# Changing a minibinder against a tRNA methyltransferase

Our target was tRNA (cytidine(34)-2'-O)-methyltransferase from Yersinia pestis.

Target sequence: MLNIVLFEPEIPPNTGNIIRLCANTGCQLHLIKPLGFTWDDKRLRRAGLDYHEFADIKHHHDYQAFLDSEKLDSTQPARLFALTTKGTPAHSAVSYQANDYLLFGPETRGLPAYILDALPAQQKIRIPMQADSRSMNLSNAVSVVVYEAWRQLGYPGALLKE

Starting binder: HYSDEMVREFRVFVRLRVGEYQESLKKLGEEDPDVREALRMAKELQKLVKEGDIDAAQDLQEDFAYLVKDVFDRLL

Backbone model:
Amino acid sequence: MLNIVLFEPEIPPNTGNIIRLCANTGCQLHLIKPLGFTWDDKRLRRAGLDYHEFADIKHHHDYQAFLDSEKLDSTQPARLFALTTKGTPAHSAVSYQANDYLLFGPETRGLPAYILDALPAQQKIRIPMQADSRSMNLSNAVSVVVYEAWRQLGYPGALLKE
Amino acid sequence: HYSDEMVREFRVFVRLRVGEYQESLKKLGEEDPDVREALRMAKELQKLVKEGDIDAAQDLQEDFAYLVKDVFDRLL
């Protein structure tokens, strides 16, 4: 399935929306610490999340711990695609495969240079936008990329009603 | 409420990331009123964490993140 990776997310409603999105689409969610917030039972209930959706999240101490845990080569993580405004290929130009990793940065600053500089240009992708537009909301960006990748895979696991 | 680990991780976030945002905001210049407000929020956030008021700190951190995102989008 697809892996959605949030690097140090900062805004709880965005992460809450993405947890629900991952449940709806069958994606594995990864959170790379530190988070800009804490989760308790009260916040989970306000977000409308059940325990199983939250319990399925993989937590990683830092970026290197994520690479190690997922057995990704720290020098050349071949199926890791970073979403960045500095990316050249459109998100839709990628030919997605099962178990691909989609990496998103914190809402304020995006991904740090030590992550981006270690990735080849074709793994730094962007969502096309009109010129001079403001940056896209994180949960919207994740939804756009997830549904393009999921479409390419043929919507595995989706319930199709007649 | 919060586990000791949750509080320690949030304190790490405030020390490292909010500190970095403060330095970036100072470089942008305090002539901009949103930069001044973001710097005020950063100081208040650090104070709340030091005092152990994690509920208030998290509420403020959310507002701070939205404002900093807008400032960086506009001025960086």

Every structure and outcome I describe was predicted by computation, and none was measured in an assay.

## M6E and Y21L

Let's begin in the binder's first helix. M6 rested against the target's T38 and W39, while Y21 hydrogen-bonded to target E10 and T108 and touched R109. It seemed from the prediction that M6E and Y21L, placed in the starting binder, were unfavorable to binding.

E6 kept only T38, and L21 only R109. Leucine's side chain cannot form hydrogen bonds, which may explain the loss, though the changes weren't separated. The start remained the running best.

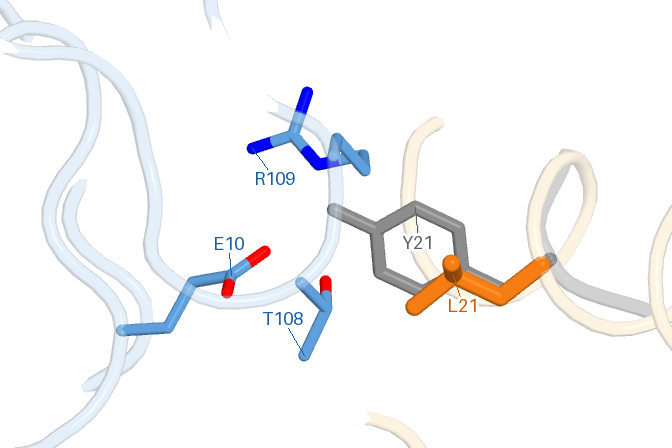
Y21L is shown with the old side chain in gray, the new one in orange, and target E10, T108 and R109 in blue. Dashes in these pictures mark polar contacts in a single prediction; a bond that most other predictions lack is treated as absent in the text.

## Y2T, M6L and F10I

Binder Y2 lay against target T38, M6 against T38 and W39, and F10 against G36 and F37. The way I saw it, these changes were a predicted loss for binding, and they were dropped.

None of the replacements held a steady contact, and the binder shifted. Perhaps the shorter side chains together could no longer reach this target loop.

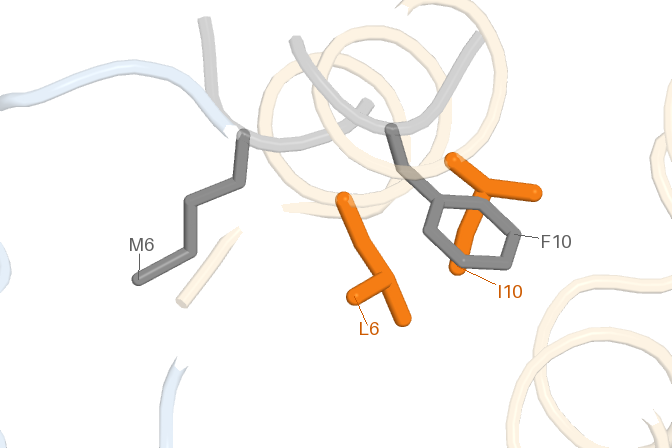
F10I and M6L are shown with the old binder laid onto the new pose.

## G19K and Y21R

Binder G19 had no lasting contact, while Y21 was bonded to target E10 and T108. Computationally, the binder carrying G19K and Y21R bound favorably compared with the running best, and took its place.

R21 kept a hydrogen bond to T108 and formed a salt bridge with E10, despite the target's positive R109 nearby. K19 found no steady partner, so I suspect the salt bridge helped, but neither change was tried alone.

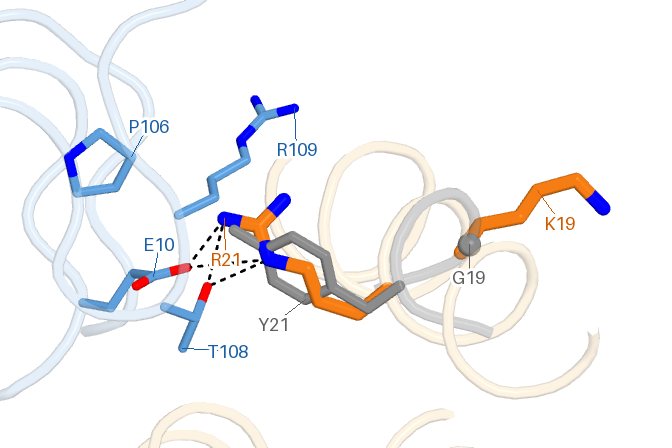
Y21R and G19K appear with target E10, P106, T108 and R109.

## M6E, Q58L and L76Q

Binder M6 now touched target T38, W39 and D40. Q58, in the binder's third helix, touched target F37 and hydrogen-bonded to T38, and the binder's terminal L76 had no steady partner. Under these changes, predicted affinity went up, and all three were carried forward.

E6 bonded to the backbone of W39. L58 lay against F37 and T38, its backbone bonding to target R43, while Q76 stayed free. Leucine may suit the aromatic F37, but the credit belongs to the group: remember, M6E had also appeared in a losing design.

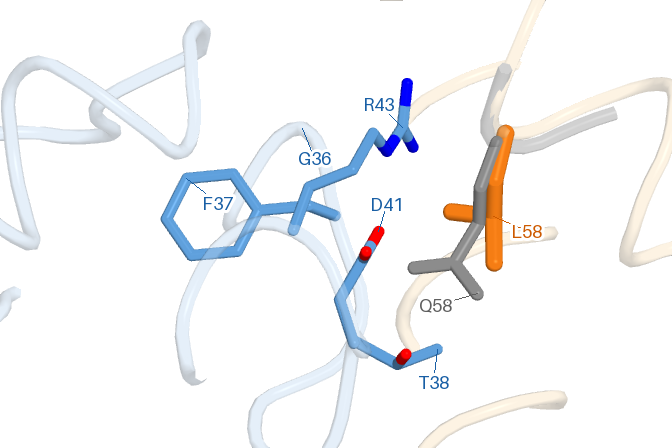
Q58L appears with target G36, F37, T38, D41 and R43.

## L58I, E62D and Y66F

Along the binder's third helix, L58 met target F37, T38 and R43. E62 touched target P12 and P13 and paired with R43, and Y66 leaned on target I11. Status of these changes: predicted affinity greatly diminished versus the running best.

The binder could not be placed reliably, so I have no contacts to tell us which change was responsible. Even conservative swaps can apparently be disruptive.

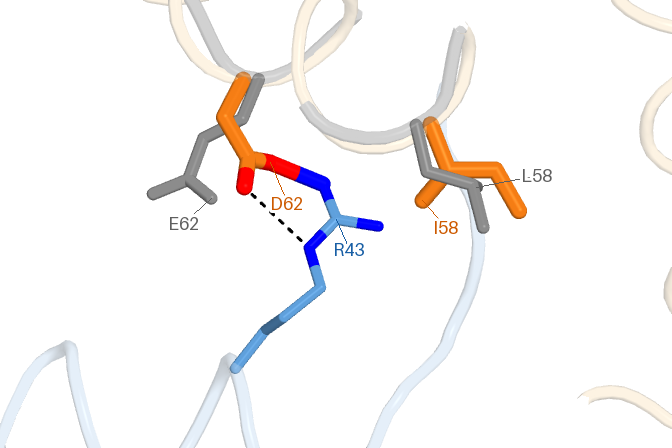
L58I and E62D appear with target R43, the old binder laid onto the new pose.

## V14I

V14, in the binder's first helix, had no regular contact with the target. It seemed that V14I, placed in the running best, was inconsequential for predicted binding, and it wasn't kept.

I14 likewise stayed off the target, probably explaining why the extra carbon mattered little.

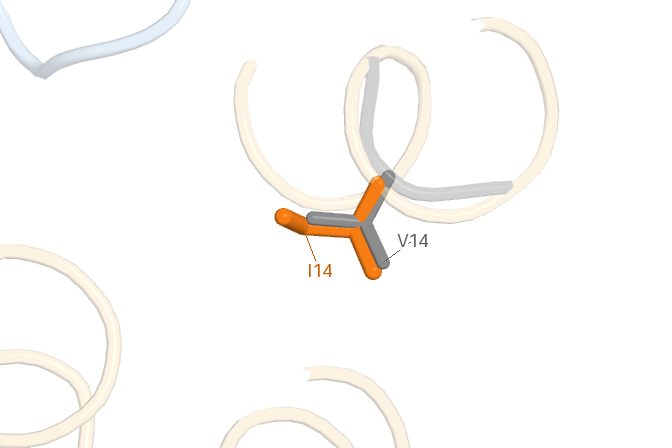
V14I is shown, with no target residue near enough to draw.

## R21M, L58D and K69V

Binder R21 paired with target E10, L58 lay on F37 and T38, and K69 touched E107 and T108 while bonding to S135. As I read the prediction, this trio was a non-event for binding, so the running best stood.

M21 and V69 still touched the target but lost their polar bonds, whereas D58 gained hydrogen bonds to T38. Gains and losses may have cancelled.

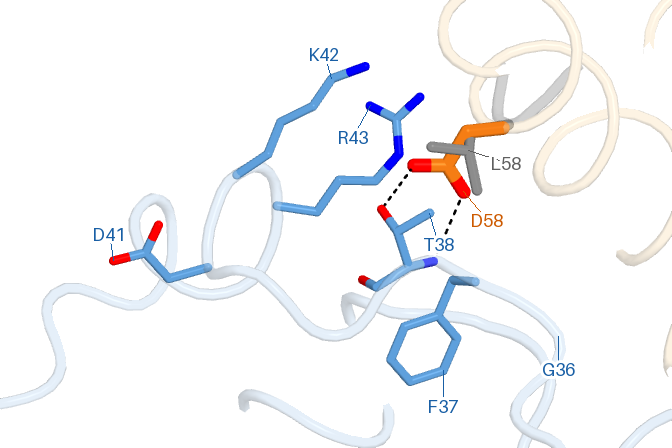
L58D is shown among target residues including F37, T38 and R43.

## R21Y, L58Q and Q61R

This design reverted binder R21, the partner of target E10, and L58, the neighbor of target F37. It also replaced Q61, which bonded to the target backbone at E10 and G36. Computationally, it bound far less favorably than the running best.

No dependable arrangement emerged. Since Y21 and Q58 had both fitted the starting interface, I suspect the bulky, charged R61, although this design didn't isolate it.

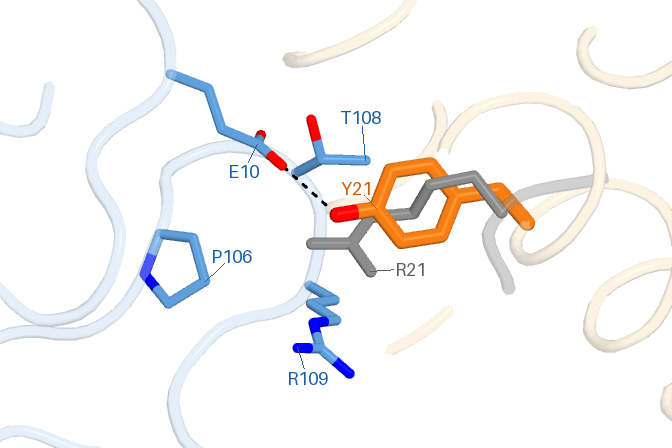
R21Y appears with target E10, P106, T108 and R109.

## F13H, S24E and A65V

Binder F13 covered target E10, P34, L35 and G36, S24 hydrogen-bonded to R109, and A65 touched I11. Under these changes, modelled affinity went down sharply.

H13 lost E10, E24 formed a salt bridge with R109, and V65 reached beyond I11 to target E10 and T108. Elsewhere, binder E9 lost its salt bridge to target K33. A more polar ring at 13, or crowding at 65, may have outweighed the new pairing.

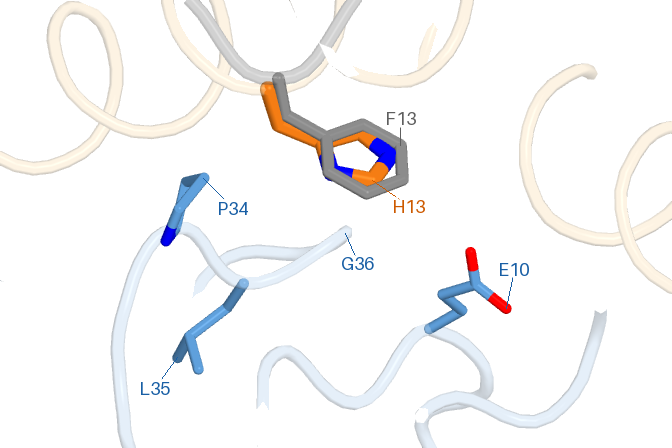
F13H appears with target E10, P34, L35 and G36.

## Y2H and L58E

Binder Y2 rested on target T38 and D40, and L58 on F37 and T38. Status of Y2H with L58E: predicted affinity retained from the running best, which stayed as it was.

Both new residues hydrogen-bonded to T38. E58 also paired with target R43 but sat near the negative D40, so repulsion may have offset attraction.

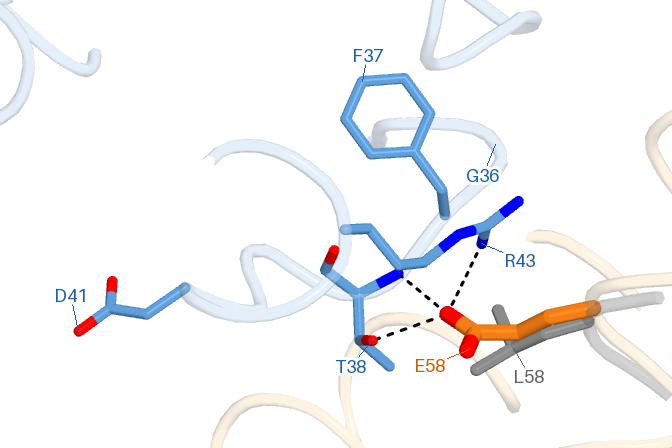
L58E appears with target G36, F37, T38, D41 and R43.

## E62D and D73H

Binder E62 spanned target P12, P13 and R43, while D73 hydrogen-bonded to target S135. It seemed that E62D and D73H, placed in the running best, were highly unfavorable to predicted binding.

There was no trustworthy placement to inspect. Both designs containing E62D had ended this way, hinting that glutamate's reach matters, but each carried other changes.

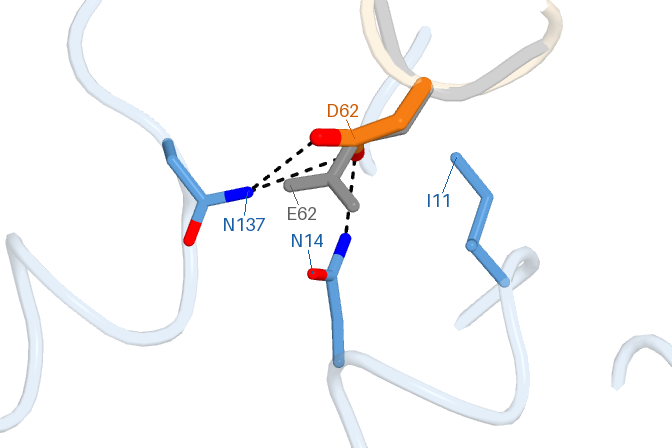
E62D appears with target I11, N14 and N137, the old binder laid onto the new pose.

## Q61H

Now take binder Q61 alone, with its hydrogen bonds to the target backbone at E10 and G36. The way I saw it, Q61H was a large predicted loss for binding.

H61 kept the G36 bond but merely touched E10, and binder L58 lost its bond to target R43. Glutamine's flexible amide probably bridges these two loops in a way a rigid ring cannot.

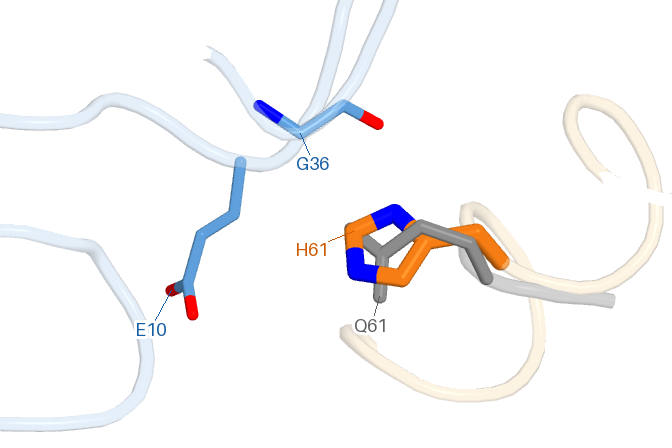
Q61H appears with target E10 and G36.

## E6K and K69L

Binder E6 bonded to the backbone of target W39, and K69 touched target E107 and T108 and bonded to S135. Computationally, the binder carrying E6K and K69L bound unfavorably compared with the running best.

K6 lost the backbone bond and came near the target's positive K33. L69 kept only T108, and binder D73 also lost its bond to S135. Either repulsion or the missing bonds could have contributed.

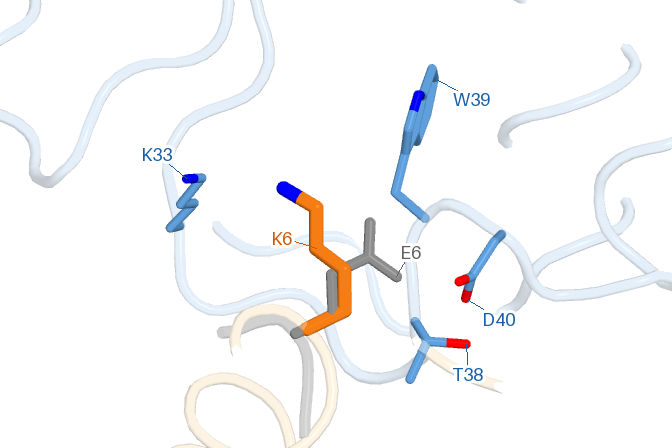
E6K appears with target K33, T38, W39 and D40.

## D73Y

D73, late in the binder's third helix, hydrogen-bonded to target S135. Under D73Y alone, predicted affinity went down steeply.

Yet Y73 touched target S133, R134 and S135 and bonded to their backbones, so the local contacts don't explain the fall. Losing a negative charge near R134 is one possibility.

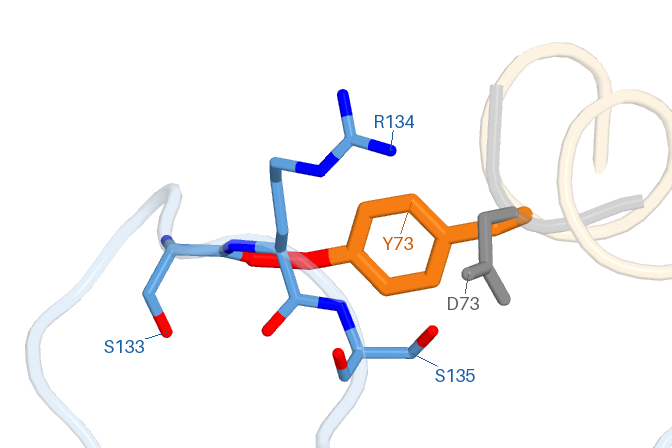
D73Y appears with target S133, R134 and S135.

## Y2H

Y2, in the binder's opening loop, lay against target T38 and D40. Status of Y2H alone: predicted affinity slightly improved, making this the running best.

H2 kept both contacts and added hydrogen bonds to both residues. A smaller ring that can donate and accept hydrogen bonds plausibly suits this polar patch. Earlier, alongside L58E, it had lacked the D40 bond.

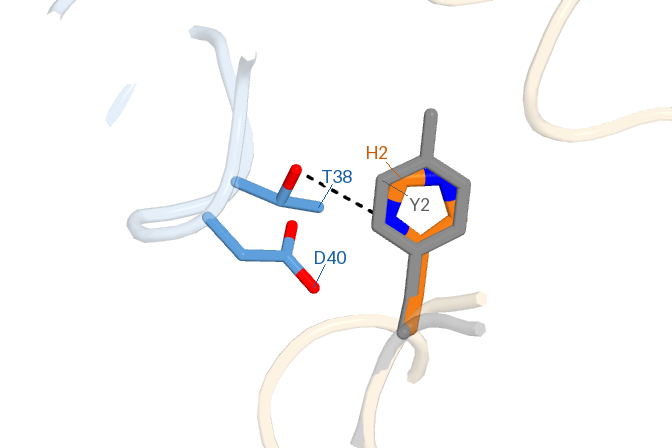
Y2H appears with target T38 and D40.

## L58D, Y66Q and D73S

Binder L58 lay on target F37 and T38, Y66 covered I11, and D73 bonded to S135. As I read it, this design was a heavy predicted loss for binding.

D58 bonded to T38 and paired with target R43, though close to D40. Q66 only grazed I11, and S73 hardly reached target R134 and S135. Since L58D had been tolerated in other company, I suspect the changes at 66 and 73.

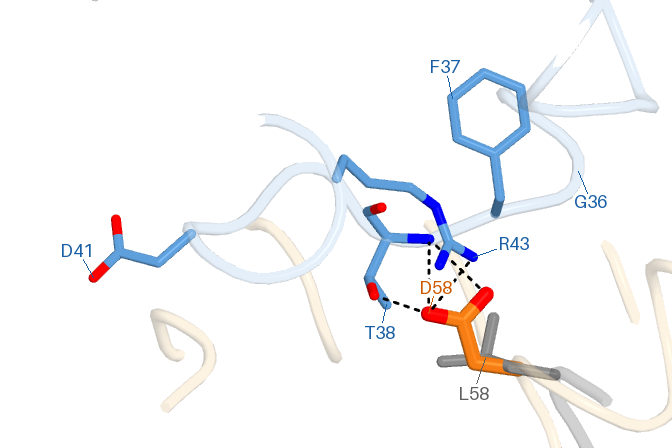
L58D appears with target G36, F37, T38, D41 and R43.

## Y2H, M6E, G19K, Y21R, Q58L and L76Q together

The best design overall carried these six changes. It was predicted to bind far better than the start, with a confidently modelled interface.

Final binder: HHSDEEVREFRVFVRLRVKERQESLKKLGEEDPDVREALRMAKELQKLVKEGDIDAALDLQEDFAYLVKDVFDRLQ

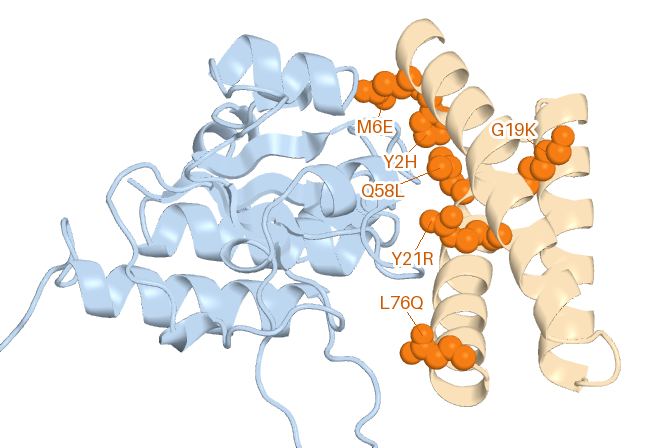
The final complex has the target in pale blue, the binder in pale orange, and side chains that differ from the start as orange spheres.

So what does this target want? The predictions favored a binder that met its loops mainly with the first and third helices. Single changes gave the clearest evidence: glutamine at binder position 61 for the target backbone at E10, aspartate at 73 for target S135 and, more modestly, histidine at 2 for target T38 and D40.

Grouped changes supported, less directly, arginine at 21 beside target E10, glutamate at 6 beside W39, and leucine at 58 against F37, though acids at 58 were tolerated in some combinations. They also favored keeping the binder's aromatic F10 and F13 around target G36, its small A65 and aromatic Y66 on target I11, and its long, acidic E62 near target R43. Binder E9, R17, D59 and D70 formed salt bridges with target K33, E8, R43 and R134, respectively, but were never varied.

The predictions argued against histidine at binder position 61 and tyrosine at 73 and, more tentatively, against shortening E62, placing lysine at 6, or trading away those aromatic rings.